# Side-chain substitutions in a minibinder against an RNA polymerase sigma factor

The target, an alphaproteobacterial RNA polymerase sigma factor: MDLSDEELVSLVAAAQDAAAFGELVRRYQGLVRAMLMRMCRNHALAEDLAQDTFVQAYRKIDAYSGSGSFKAWLCRIAYTQFLMQARKTRASRRTEDALAREPEEIGAAPSTAGQSLDLDRALATLKADERTCVILCYANGLSHGEAAEITGLALGTVKSHVNRGRDKLRAWFEQREMAA

The starting binder, 75 residues long: MSLKEFLRELSGSSPEKLERIFRRYIREWVRFSDDDDDDDDDDDYREYEALRIIFALDDLIDEFRYFERRRRRRR

Backbone model:
């Protein structure tokens, strides 16, 4: 019998139940990794950030109030880890401009492959907030309200980013469909 | 059919087959959006569902290829 996310969280919070937390990891590690991969475009970095996300989720499990979904709460932690890493990467780039190499990653691979990387390349054309909102709402299945809480953006701004991001993705694929 | 049921039916598919299904959904999504002449308010829900499927297929394809690369690197 499968326990709910909330039941598993209760076991972790009350008894530090490692097996209950392991089940939460099994449920969500794919979602968290995919989210971070799309934001980072770097599999190795995304894996590291996913590990950090679950470490933080474990440490902060008592802060999950149960008032929203565990998935949304976990995505907020993952987004925070991504933002912290993005700030570090930006600072390092300013210091080491002469060595402006991308991390070794799938997202840095040749963009003309015309395969599963097409969605990753299309997402790269979006503004950062547009890409984030599209990922949270379409890939992770969060509501606009949940995305607003995670990003700190106003609800109307999230809706606008989702719409613009979607329209840009559609235009990108329309252009490639015509060229093919 | 739910997204979960759809993905379960794709169990065992090769990455190449998933890529073909992905591209078919992309083409249908792009083509369907061009046919908004009917001014149907239900088109927003259809587009949302199409994109949920498109992203889920992309997840499956990337997961297969990521695991294949990890196996090769351990050699």
């Amino acid at each position: 019998m499968d326990l709910s996310d909330e039941e598993l969280v209760s076991l972790v919070a009350a008894a530090q139940d490692a097996a209950a937390f392991g089940e939460l990891v099994r449920r969500y590690q794919g979602l968290v990794r995919a989210m971070l991969m799309r934001m980072c475009r770097n599999h190795a970095l995304a894996e590291d950030l996913a590990q950090d996300t679950f470490v933080q989720a474990y440490r902060k499990i008592d802060a999950y109030s149960g008032s929203g979904s565990f998935k949304a709460w976990l995505c907020r932690i993952a987004y925070t880890q991504f933002l912290m890493q993005a700030r570090k990467t930006r600072a390092s780039r300013r210091t080491e401009d002469a060595l402006a190499r991308e991390p070794e990653e799938i997202g840095a691979a040749p963009s003309t492959a015309g395969q599963s990387l097409d969605l990753d390349r299309a997402l790269a054309t979006l503004k950062a907030d547009e890409r984030t909102c599209v990922i949270l709402c379409y890939a992770n299945g969060l509501s606009h309200g949940e995305a607003a809480e995670i990003t700190g953006l106003a609800l109307g701004t999230v809706k606008s980013h989702v719409n613009r991001g979607r329209d840009k993705l559609r235009a990108w694929f329309e252009q490639r469909e015509m060229a093919a | 059919m739910s997204l979960k049921e759809f993905l379960r039916e794709l169990s065992g598919s090769s990455p190449e087959k998933l890529e073909r299904i992905f591209r078919r959904y992309i083409r249908e999504w792009v083509r369907f959006s061009d046919d908004d002449d009917d001014d149907d308010d239900d088109d927003d829900y259809r587009e949302y569902e199409a994109l949920r499927i498109i992203f889920a297929l992309d997840d499956l394809i990337d997961e297969f290829r990521y695991f294949e690369r990890r196996r090769r690197r351990r050699r």

The target's site centres on a hydrophobic patch (Leu119, Leu123, Val134, Tyr138), flanked by Arg38 and by a helix bearing Arg166, Arg170 and Phe173. The binder meets it with its second and third helices. All structures and binding changes here are computed predictions, not experimental observations.

## Trp29 to Leu, Ser33 to Gly, Arg65 to Met

The binder's Trp29, in helix 2, rests against target Leu169 and Arg170. Its loop residue Ser33 also touches Arg170, and Arg65, in helix 3, hydrogen-bonds to target Ser116. The binder bearing these substitutions is predicted to stick worse than the starting design.

Leu29 keeps only Arg170, Gly33 hardly reaches it, and Met65 moves to target Thr112. Thinner packing may explain the loss, though no substitution is isolated.

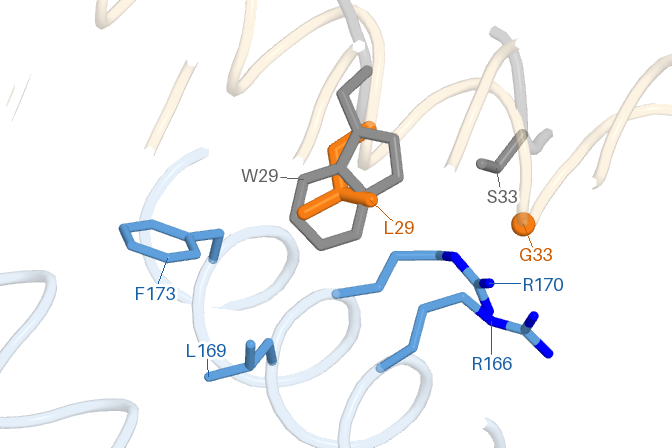
Trp29 to Leu and Ser33 to Gly near target Leu169 and Arg170, with old side chains gray, new ones orange and target residues blue. Each close-up shows one of several predicted models, with close polar atoms joined by dashes; the discussion ignores those that don't recur across predictions.

## Glu47 to Leu

The binder's Glu47, in helix 3, forms salt bridges with target Arg166 and Arg170. The leucine form is predicted to perform worse than the running best.

Leu47 finds no lasting partner, suggesting that these arginines favor a carboxylate over a neutral side chain.

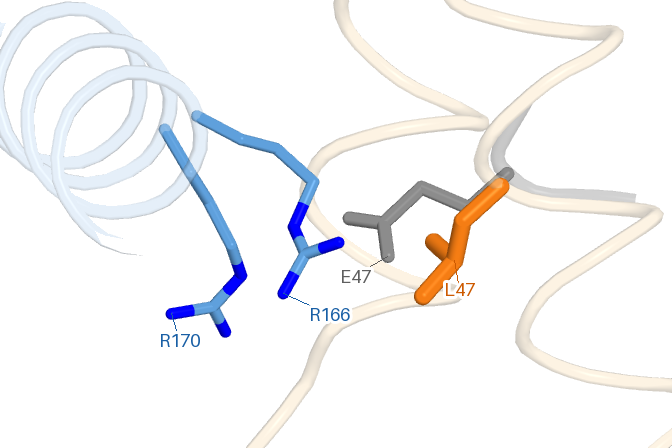
Glu47 to Leu beside target Arg166 and Arg170.

## Trp29 to Leu, Glu47 to Leu, Arg65 to Met

The binder's Trp29 touches target Leu169 and Arg170, its Glu47 pairs with Arg166 and Arg170, and its Arg65 bonds to Ser116. This mutant shows a loss in predicted affinity.

Leu29 touches Arg170 and Leu47 touches Arg166, while Met65 disengages. Hydrophobic contact apparently cannot replace the lost interactions.

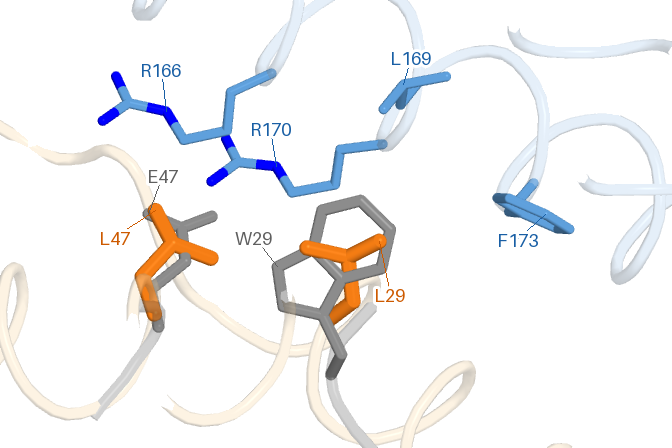
Trp29 to Leu and Glu47 to Leu near target Arg166, Leu169 and Arg170.

## Glu47 to Ala, Arg65 to Asn, Arg73 to His

Along binder helix 3, Glu47 bridges target Arg166 and Arg170, Arg65 bonds to target Ser116, and Arg73 has no stable partner. The mutant is expected to stick worse than the running best.

Ala47 and His73 make no lasting contact, and Asn65 only grazes Ser116. The missing salt bridges are again a plausible cause, though the other substitutions may contribute.

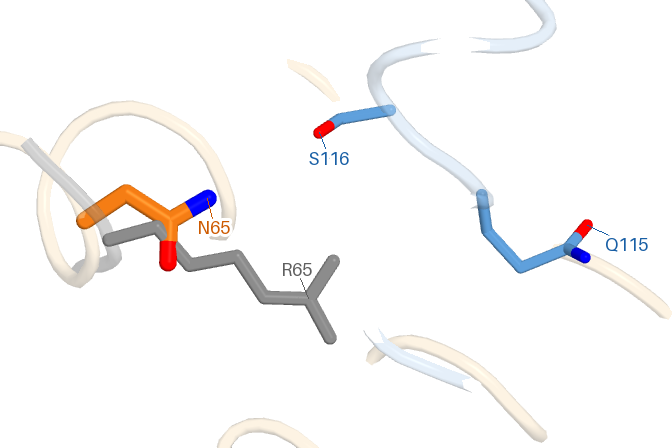
Arg65 to Asn near target Gln115 and Ser116.

## Leu10 to Val, Phe22 to Tyr, Asp62 to Lys

The binder's Leu10, in helix 1, lies outside the interface. Its Phe22, in helix 2, grazes target Leu119, and Asp62, in helix 3, hydrogen-bonds to target His43. This form is predicted to perform better and becomes the running best, carrying all three substitutions forward.

Lys62 forms a salt bridge with target Asp120, despite lying near the target's positive Arg38. Tyr22 brushes target Asp118, Leu119 and Phe173, while Val10 stays disengaged. The new charge pair may drive the gain, but it is not tested alone.

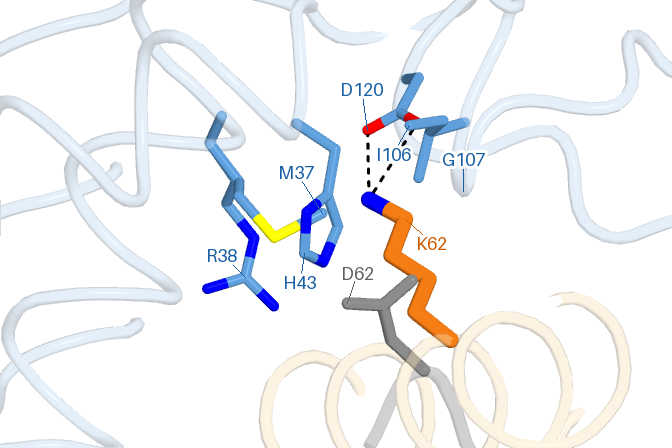
Asp62 to Lys among target Arg38, His43 and Asp120.

## Ile61 to Val

Ile61, in binder helix 3, now leans on target Leu117. The valine mutant shows a gain in computed affinity and becomes the running best.

Val61 keeps that contact. Binder Glu19 also reaches Leu117, Tyr22 hydrogen-bonds to target Asp118, and Lys62 meets target Ala34. Trimming one methyl group may let the surrounding residues settle closer.

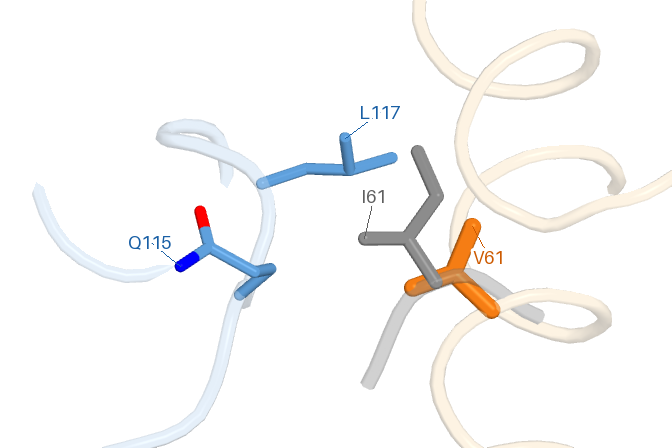
Ile61 to Val beside target Gln115 and Leu117.

## Pro15 to Ala

Pro15, in binder helix 2, has no sustained contact with the target. The binder bearing alanine is predicted to stick far worse than the running best.

Ala15 has none either, but the binder shifts, losing the contacts of its Tyr22, Lys62 and Glu63 with target Asp118, Ala34 and Arg33, respectively. Proline's rigid ring may help orient the helix.

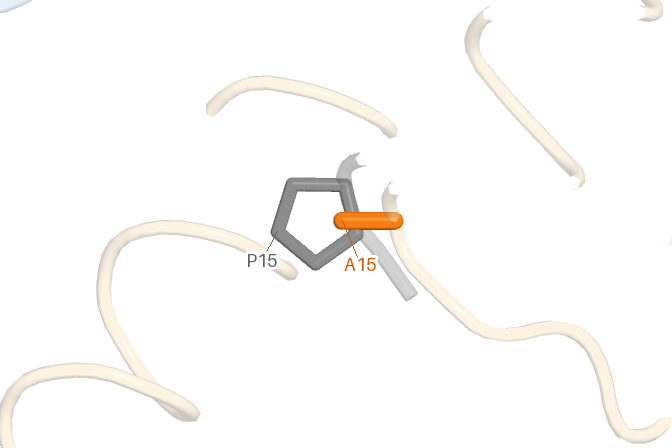
Pro15 to Ala, with no target residue near enough to draw.

## Val30 to Ile

Val30, in binder helix 2, lies against target Phe173 and Glu174. In the model, the isoleucine form performs on a par with the running best and is not kept.

Ile30 additionally reaches target Arg170 and Glu177. Extra hydrocarbon against charged side chains probably offers little.

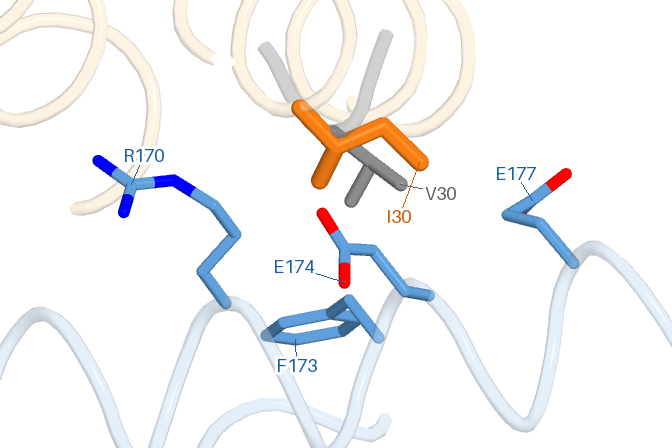
Val30 to Ile against target Arg170, Phe173, Glu174 and Glu177.

## Arg65 to Met

The binder's Arg65 now rests on target Gln115. The mutant shows essentially no change in predicted affinity, so arginine stays.

Met65 touches target Gly114 and Gln115, suggesting that a long neutral side chain serves equally well here.

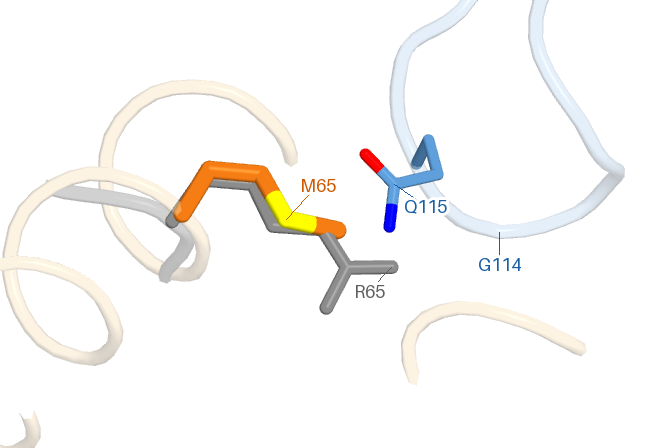
Arg65 to Met beside target Gly114 and Gln115.

## Arg69 to Lys

Arg69, in binder helix 3, lies against target His43 and hydrogen-bonds to it. The binder bearing lysine is expected to stick about as well as the running best, which stands.

Lys69 has no lasting partner, so the His43 interaction seems to contribute little.

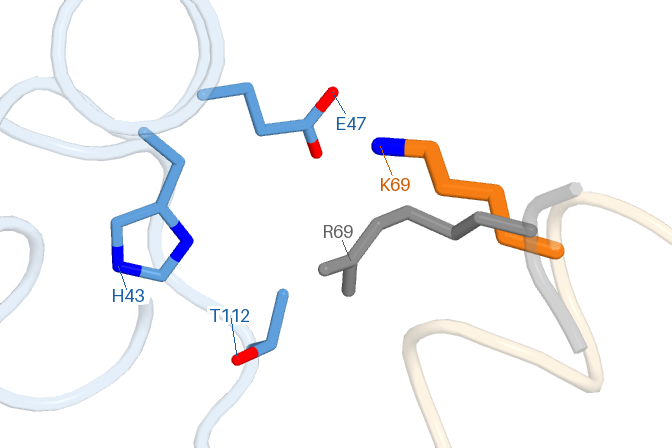
Arg69 to Lys near target His43, Glu47 and Thr112.

## Asp43 to Lys

Asp43, early in binder helix 3, does not engage the target. The lysine form is predicted to perform on a par with the running best and is not kept.

Lys43 also stays clear, which probably explains why reversing the charge is tolerated.

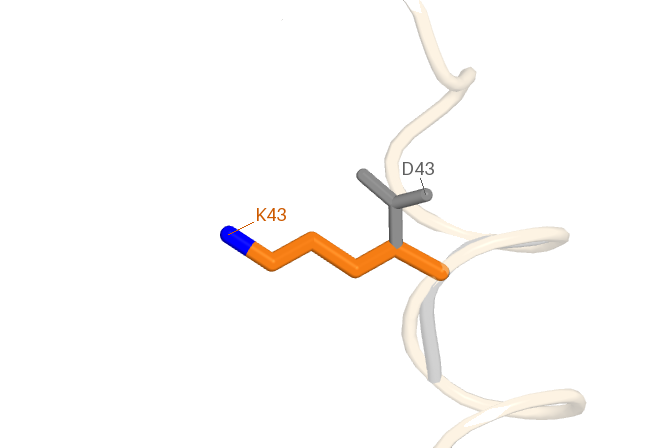
Asp43 to Lys, with no target residue near enough to draw.

## Asp37 to Gly

Asp37 sits in the binder's acidic loop without a regular target partner. Computed affinity is essentially unchanged, and aspartate stays.

Gly37 gains no contact, and any added flexibility appears harmless.

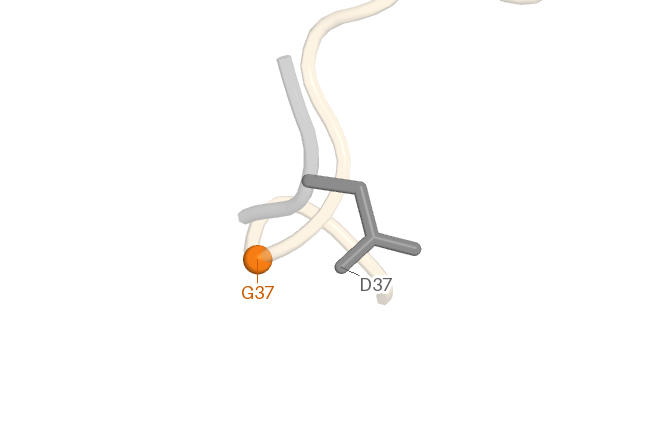
Asp37 to Gly, with the old binder overlaid on the new pose and no target residue near enough to draw.

## Val30 to Ile, Asp58 to Ala, Arg65 to Met

Asp58, in binder helix 3, pairs with target Arg38, touches Leu117 and Leu119, and lies near the like-charged Asp120. Binder Val30 meets target Phe173 and Glu174, and binder Arg65 meets Gln115. The mutant is predicted to stick worse than the running best.

Ala58 scarcely reaches Arg38 and Leu119, Ile30 trades Phe173 for target Arg170 and Glu177, and Met65 disengages. Binder Val61 also loses Leu117. Since the other two substitutions are neutral alone, Asp58 to Ala is the likeliest cause, although a combined effect remains possible.

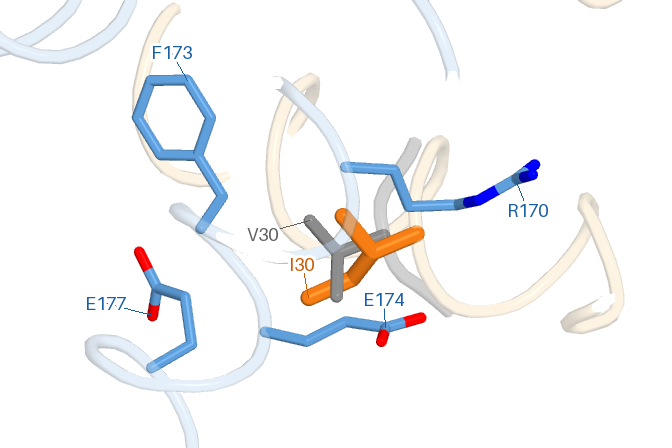
Val30 to Ile near target Arg170, Phe173, Glu174 and Glu177.

## Asp58 to Ser

Here only the binder's Asp58 changes, the partner of target Arg38, Leu117 and Leu119. The serine form is predicted to perform worse than the running best.

Ser58 only skims those three, and binder Glu19, Lys62 and Glu63 each lose a contact. Aspartate's salt bridge and packing seem to outweigh any repulsion from target Asp120.

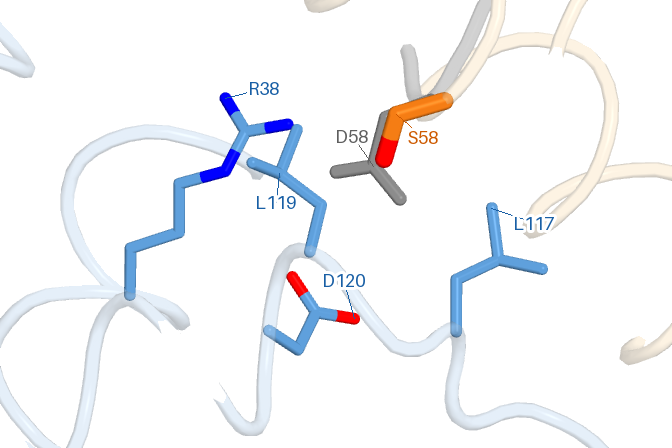
Asp58 to Ser among target Arg38, Leu117, Leu119 and Asp120.

## Arg23 to Tyr, Asp58 to Lys, Glu63 to Trp

All three binder residues form salt bridges: Arg23, in helix 2, with target Asp118 and Glu177, and Asp58 and Glu63, in helix 3, with target Arg38 and Arg33, respectively. The mutant shows a large loss in predicted affinity.

The binder repositions, with Tyr23 on target Leu117, Lys58 pairing with target Asp118, and Trp63 on target Gly30. New contacts apparently fail to replace the original charge network, though no single substitution can be blamed.

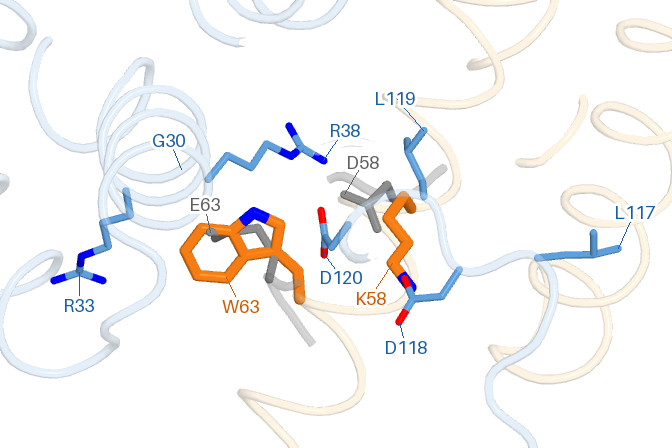
Asp58 to Lys and Glu63 to Trp near target Gly30, Arg33, Arg38 and Asp118.

## The final design and the target's preferences

The best design overall carries Leu10 to Val, Phe22 to Tyr, Ile61 to Val and Asp62 to Lys. It is predicted to bind better than the start, with a confidently modelled interface.

Its sequence: MSLKEFLREVSGSSPEKLERIYRRYIREWVRFSDDDDDDDDDDDYREYEALRIIFALDDLVKEFRYFERRRRRRR

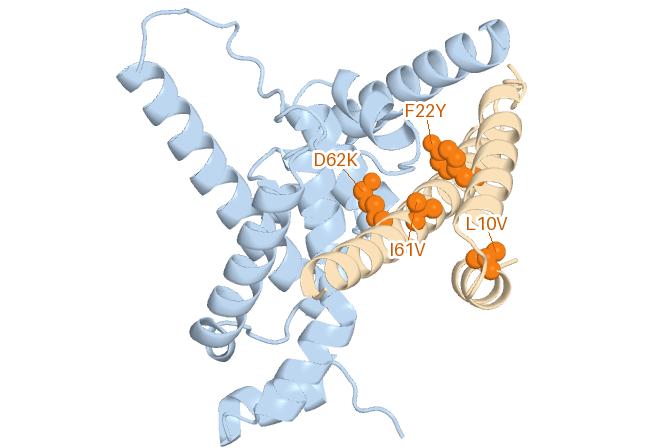
The final complex, with the target pale blue, the binder pale orange and the substituted side chains as orange spheres.

The predictions favor a hydrophobic centre flanked by matched charges. Binder Phe55 fills the target's central patch, Tyr48 and Leu51 cover target Tyr138, and Ile26, Trp29 and Val30 meet target Phe173. Of these binder positions, only 29 and 30 are tested: valine and isoleucine both suit 30, while leucine at 29 appears only in unfavorable combinations.

The binder's acids at 47 and 58, facing the target's arginines, have direct support from single substitutions, as does valine over isoleucine at 61. Lysine at 62 and tyrosine at 22, facing target Asp120 and Asp118, are favored as part of a group. Binder positions 37, 43, 65 and 69 tolerate the single substitutions tried. The predictions argue against removing either key acid, exchanging several salt-bridging residues at once, or replacing Pro15 with alanine merely because it lies outside the interface.